# A nanobody against gastropod proteasome assembly chaperone 3

The target is proteasome assembly chaperone 3 from Gastropoda, and the sequence used may be one domain of the protein.

Target sequence: MAASVDDTRSKFPVSTNQVAYEVNGIPSEIVVSQFTDKLFIVVTQYKKIGTVLQINKEVILDEMQQASTVYNIKVLLGKDEPLTHVIAKNLTSEINTNKQIILTVALKDSSPQTVKILKSLIKDCVC

Starting nanobody (VHH, 123 residues): QVQLQESGGGLVQAGGSLRVSCAASGRLSSSSVMAWFRQAPGKEREFLAAMISRSVRNYGDSVRGRFTISRDYAKNSVDLQLDGLRPEDTAVYYCAAGPSRPKSEDAELYDYWGQGTQVTVSS

The site comprises a target strand running from N17 to V23, the adjoining loop residue N24, and a helical surface made of I117, S120, L121, D124 and C125. Numbering is sequential along each chain and follows no antibody scheme.

Every structure and outcome here is a model's prediction, and nothing was measured. Each round mutates the parent sequence, meaning the best design so far, and is judged against it. The starting nanobody has no reliably predicted pose on the target.

Round 1. The mutation is R57→Y in the binder's CDR2, where the arginine has no assignable contacts. The variant underperforms in silico and is dropped. It also lacks a dependable pose, so no interaction can be blamed for the cost of trading a positive charge for an aromatic ring.

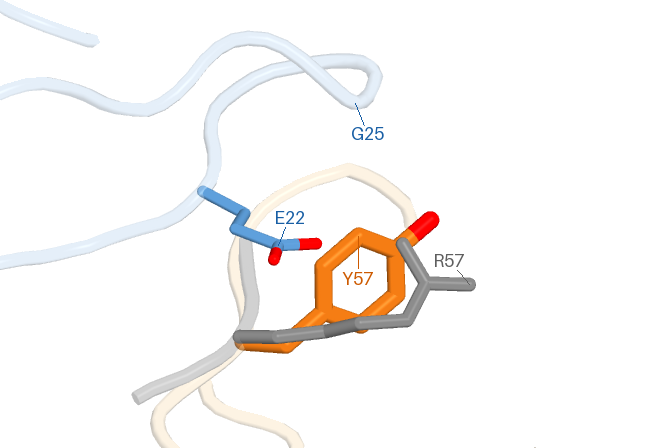
R57→Y near target E22 and G25, with the old side chain in gray, the new one in orange and target residues in blue, as in all close-ups. Dashes in these pictures mark polar contacts in a single prediction; the text follows the consensus of the predictions, so the two can differ.

Round 2. S55→P replaces a CDR2 serine, likewise without known partners. The change is predicted to weaken binding and is not kept. The placement remains uncertain. Proline restricts the backbone and removes an amide hydrogen, either of which might disfavor a useful loop shape.

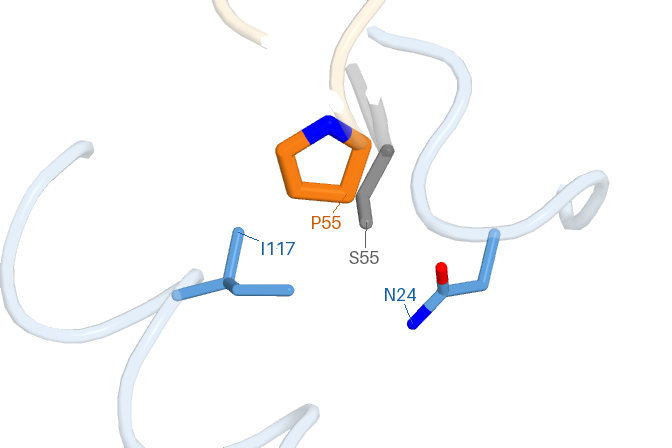
S55→P with target N24 and I117.

Round 3. I52→E and R57→H in CDR2 come together with P102→R in CDR3, none of the old residues having an established contact. This combination is predicted to bind more weakly, and the parent stands. No trustworthy pose emerges, and the three effects cannot be separated.

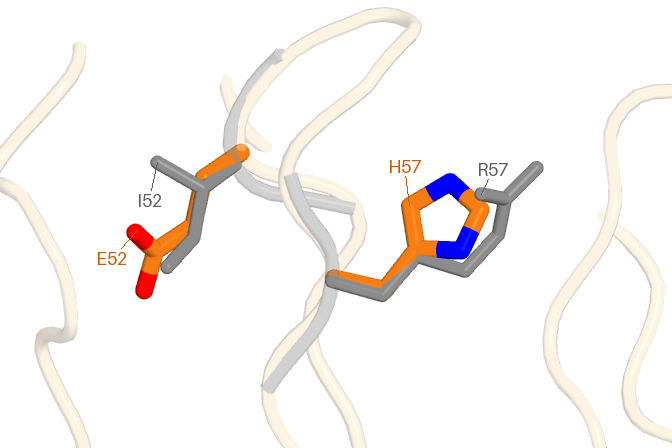
R57→H and I52→E, with the old binder laid onto the new pose and no target residue close enough to draw.

Round 4. S55→G removes the side chain from the same CDR2 serine, still without defined contacts. The mutation is predicted to strengthen binding greatly and enters the parent sequence. A credible pose now appears, with G55 making a backbone-to-backbone hydrogen bond to target N24. Binder R57 pairs its backbone with that of target E22, while binder I52, V56 and N58 rest against target Y21. Glycine probably lets CDR2 adopt a turn that serine and proline disfavor, aligning the loop with the target strand.

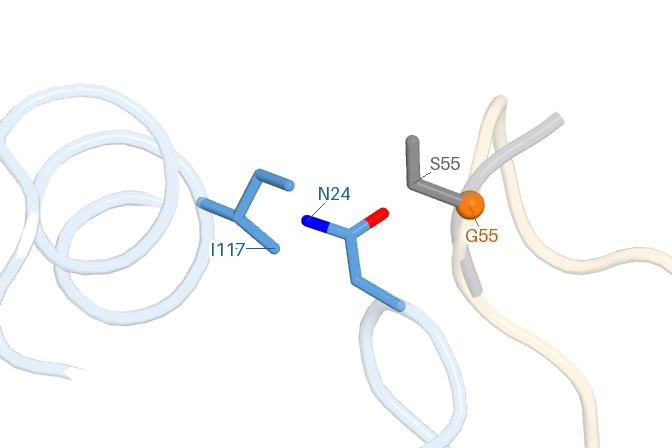
S55→G with target N24 and I117.

Round 5. N58→E puts a negative charge on a CDR2 residue that lies against target Y21. Binding is predicted to weaken, so the asparagine stays. E58 contacts target V19 instead, and Y21 loses both its packing with binder V56 and its hydrogen bond with binder P102. The longer, charged side chain seems to unsettle the binder's fit around this tyrosine.

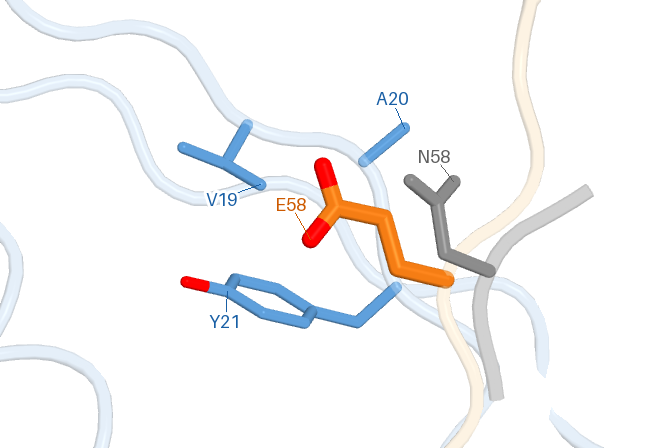
N58→E with target V19, A20 and Y21.

Round 6. Y59→F removes the hydroxyl from a CDR2 tyrosine that only grazes target E22. Predicted binding is essentially unchanged, and the parent is retained. F59 leans on E22 more fully to no evident benefit, suggesting that neither the hydroxyl nor the added packing matters much.

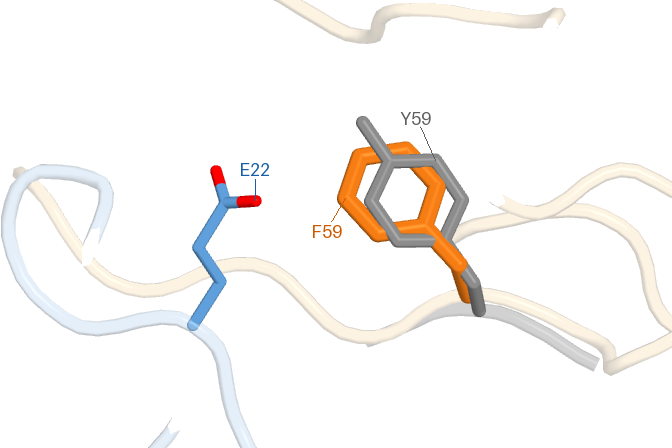
Y59→F with target E22.

Round 7. R57→M, N58→G and Y59→D rewrite a stretch of CDR2. In the parent, R57 bonds to the backbone of target E22, N58 packs against Y21 and Y59 brushes E22. The variant is predicted to bind far more weakly and is discarded. It no longer has a well-defined pose. Lost packing and a more negative charge near E22 are plausible causes, but no single mutation can be held responsible.

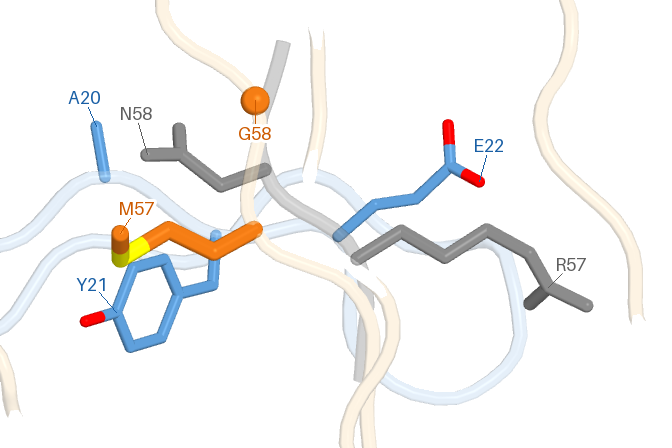
R57→M and N58→G, with the variant laid onto the earlier design's pose beside target A20, Y21 and E22.

Round 8. I52→F makes an aromatic residue of the CDR2 isoleucine that sits against target Y21. It underperforms by a wide margin in silico, and I52 remains. The model can no longer place the binder reliably. Both side chains are hydrophobic, so the likely problem is shape, with a broad ring fitting poorly where a compact, branched group did.

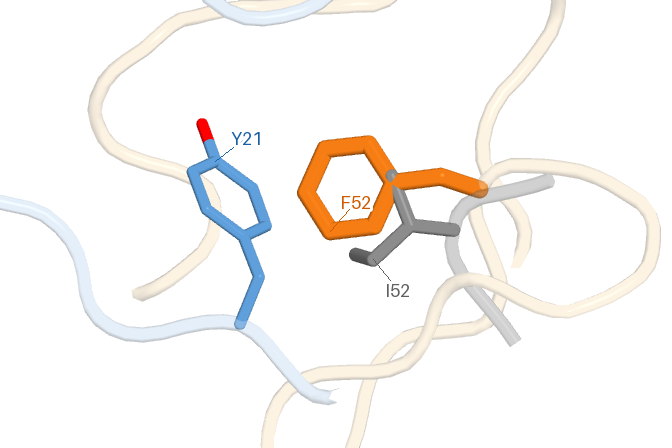
I52→F with target Y21.

Round 9. R57→S shortens the CDR2 residue whose backbone pairs with target E22. The variant is predicted to bind more weakly and is set aside. The backbone hydrogen bond survives, and binder Y59 even gains packing against E22, so the contacts do not explain the loss. Arginine may offer a longer-range attraction to the acidic E22 that serine cannot.

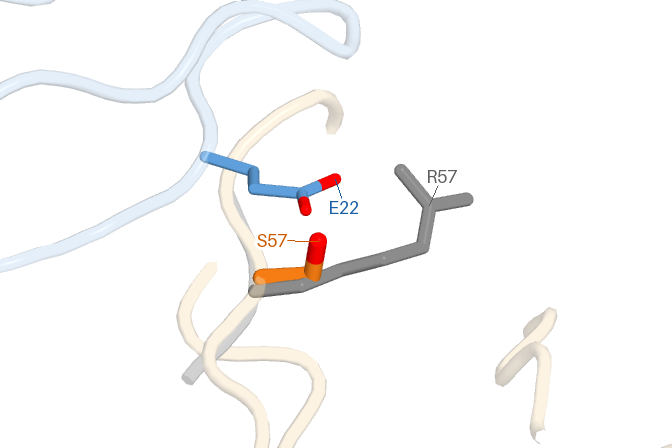
R57→S with target E22.

Round 10. S32→K in CDR1 is combined with P102→V and E105→R in CDR3. Of the old residues only P102 engages the target steadily, through a backbone hydrogen bond to Y21. The variant outperforms the parent in silico, and all three mutations carry forward. V102 packs against target N17, D124 and C125, spanning strand and helix. Binder R101 now makes the backbone hydrogen bond to Y21, and it also packs and forms a salt bridge with target D124. K32 and R105 find no stable partner. Replacing proline may let CDR3 settle against the helix, although the added positive charge could also contribute and no mutation is tested alone.

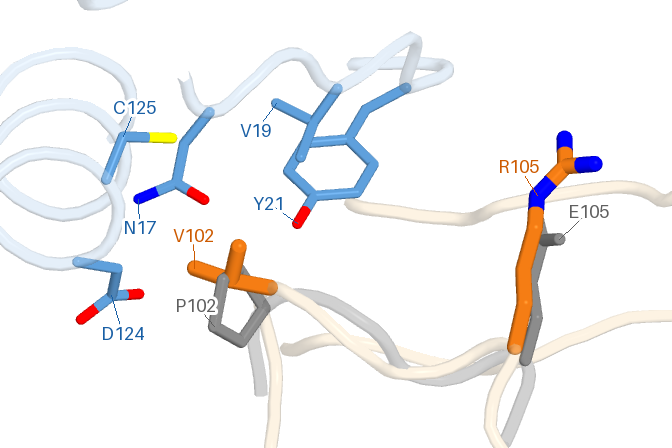
P102→V and E105→R with target N17, V19, Y21, D124 and C125.

Round 11. Y59→W enlarges the CDR2 ring that lightly touches target E22. The result is about level with the parent in silico and is not adopted. W59 hydrogen-bonds to E22, while binder V56 shifts from target L121 to I117 and binder N58 loses its packing on Y21. These gains and losses may cancel, leaving tyrosine, phenylalanine and tryptophan roughly equivalent here.

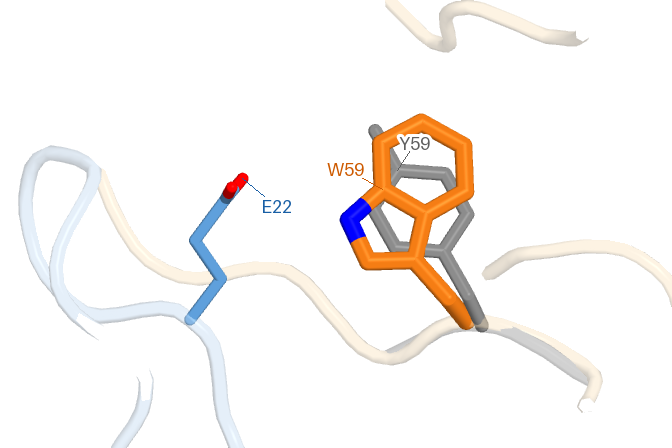
Y59→W with target E22.

Round 12. S104→A and D106→Y alter two CDR3 residues with no persistent target contact. The pair is predicted to strengthen binding, and both join the parent sequence. Neither new residue engages the target steadily, and binder N58 slips off Y21, so direct contacts do not account for the gain. An effect on loop conformation or the removal of a negative charge is possible.

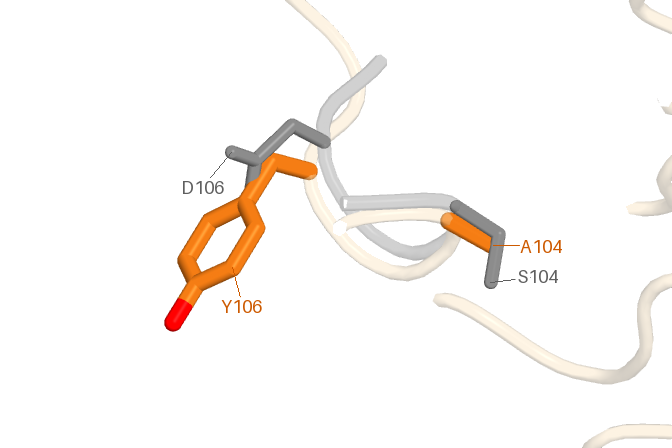
S104→A and D106→Y, with no target residue close enough to draw.

Round 13. I52→Y sets a phenol ring in place of the isoleucine packed against target Y21. Binding is predicted to weaken sharply, and the mutation is rejected. As with phenylalanine, the pose becomes uncertain, which supports the inference that an aromatic ring suits this space poorly.

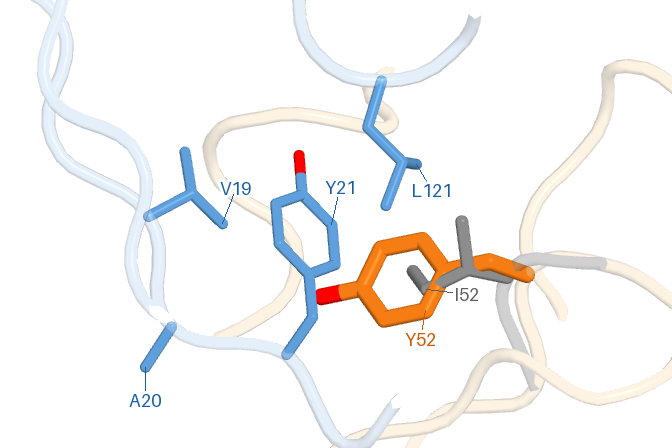
I52→Y with target V19, A20, Y21 and L121.

Round 14. I52→Y is paired with G55→N, changing both the residue against target Y21 and the one bonded to the backbone of target N24. The double mutant is predicted to bind much more weakly than the parent, and neither change is kept. It does hold a pose, with Y52 against Y21. N55 preserves the backbone bond, adds another hydrogen bond to N24 and packs against N24 and I117, but binder R101 loses its packing on target D124. Asparagine tolerates many of the turn geometries that glycine does, which may explain the retained pose. Since Y52 is very costly alone, this round does not show that N55 is harmful.

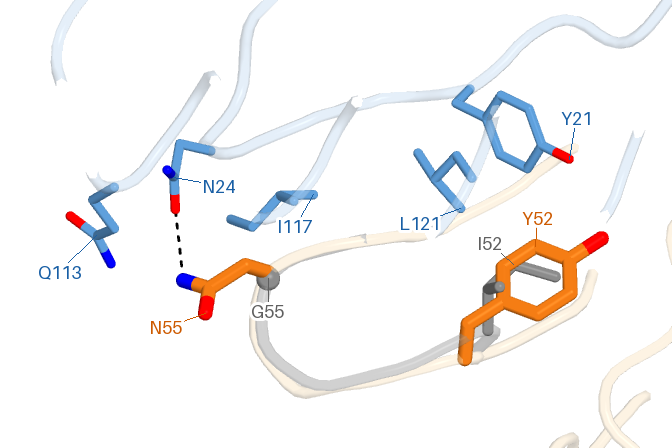
G55→N and I52→Y with target Y21, N24, Q113, I117 and L121.

Round 15. V56→W and V102→I enlarge two binder valines. V56 in CDR2 contacts target Y21 and L121, and V102 in CDR3 contacts N17, D124 and C125. The variant underperforms severely in silico, so both valines stay. No reliable pose remains. Crowding is a reasonable guess, especially from tryptophan, but the two mutations are not separated.

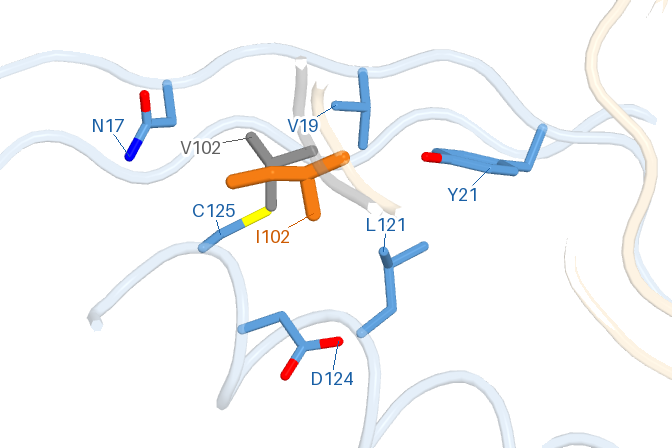
V102→I with target N17, V19, Y21, L121, D124 and C125.

Round 16. I52→G strips away the side chain that meets target Y21. This is predicted to weaken binding greatly and is not carried forward. The binder again loses its defined placement, probably because glycine leaves a gap beside the tyrosine and loosens CDR2.

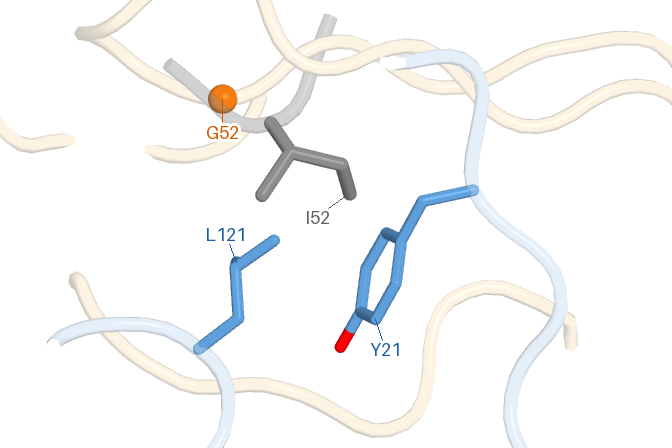
I52→G, with the variant laid onto the earlier design's pose beside target Y21 and L121.

Round 17. N58→P and Y59→W change CDR2 neighbors that have only glancing contacts, N58 with target V19 and A20, and Y59 with E22. The variant is predicted to bind far more weakly, and the parent holds. P58 packs against Y21. W59 hydrogen-bonds to the target backbone at A20, Y21 and S28 and packs against A20, Y21, E22, P27 and E29. Binder V102 picks up target V19, but V56 trades L121 for I117 and R101 no longer packs on D124. The wider footprint may come at the expense of the fit against the helix. W59 alone is neutral in an earlier parent, so suspicion falls on proline or the combination.

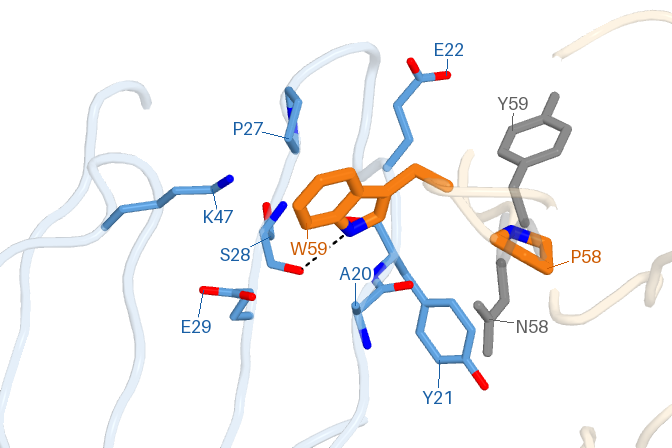
Y59→W and N58→P with target A20, Y21, E22, P27, S28, E29 and K47.

Round 18. I52→M offers target Y21 a flexible, unbranched side chain of similar size to the isoleucine it contacts. Predicted binding is much weaker, and the mutation is dropped. M52 still lies against Y21, but binder R101 loses its packing on target D124. Hydrophobicity alone appears insufficient, and isoleucine's branched shape may help hold both loops in position.

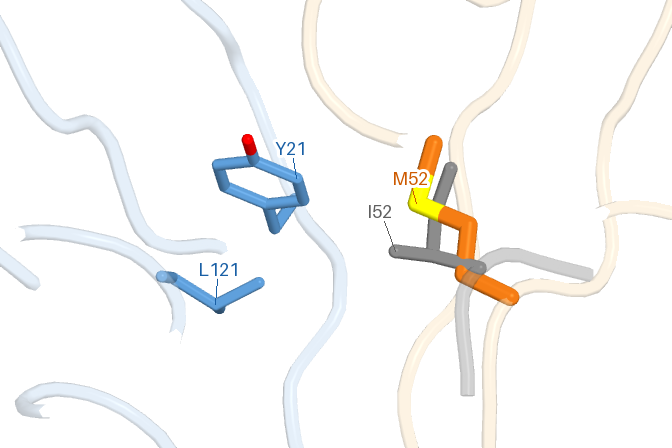
I52→M with target Y21 and L121.

The best design is the parent sequence established in round 12, carrying S32→K, S55→G, P102→V, S104→A, E105→R and D106→Y. It is predicted to bind far more tightly than the starting nanobody, with a confidently modelled interface.

Final sequence: QVQLQESGGGLVQAGGSLRVSCAASGRLSSSKVMAWFRQAPGKEREFLAAMISRGVRNYGDSVRGRFTISRDYAKNSVDLQLDGLRPEDTAVYYCAAGPSRVKARYAELYDYWGQGTQVTVSS

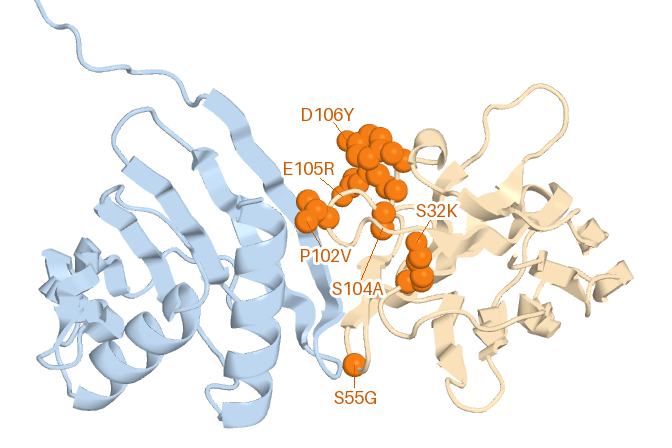
The whole final complex, with the target in pale blue, the binder in pale orange and side chains that differ from the start as orange spheres.

The predictions favor a binder that pairs its backbone with the target strand, surrounds target Y21 and reaches the neighboring helix. In CDR2, G55 and R57 make backbone hydrogen bonds to target N24 and E22. Glycine is preferred to serine or proline at 55, and arginine to serine at 57. Binder I52 packs against Y21, and V56 against both Y21 and L121. Position 52 appears to need a compact, branched hydrophobic side chain, as phenylalanine, tyrosine, methionine and glycine all fare much worse in silico.

In CDR3, the favored arrangement has R101 making a backbone hydrogen bond to target Y21, a hydrogen bond to S120, and a salt bridge and packing contact with D124. Beside it, the small hydrophobic V102 meets target N17, D124 and C125. K32, A104, R105 and Y106 arrive in favorable combinations, but their individual value is unknown. Binder position 59 accepts any of the three aromatics tried.

The predictions argue against glutamate at binder position 58, proline there alongside W59, and enlarging V56 and V102 together. They also caution against counting on added contacts, since several variants that gain some while losing R101's packing against target D124 are predicted to bind much more weakly.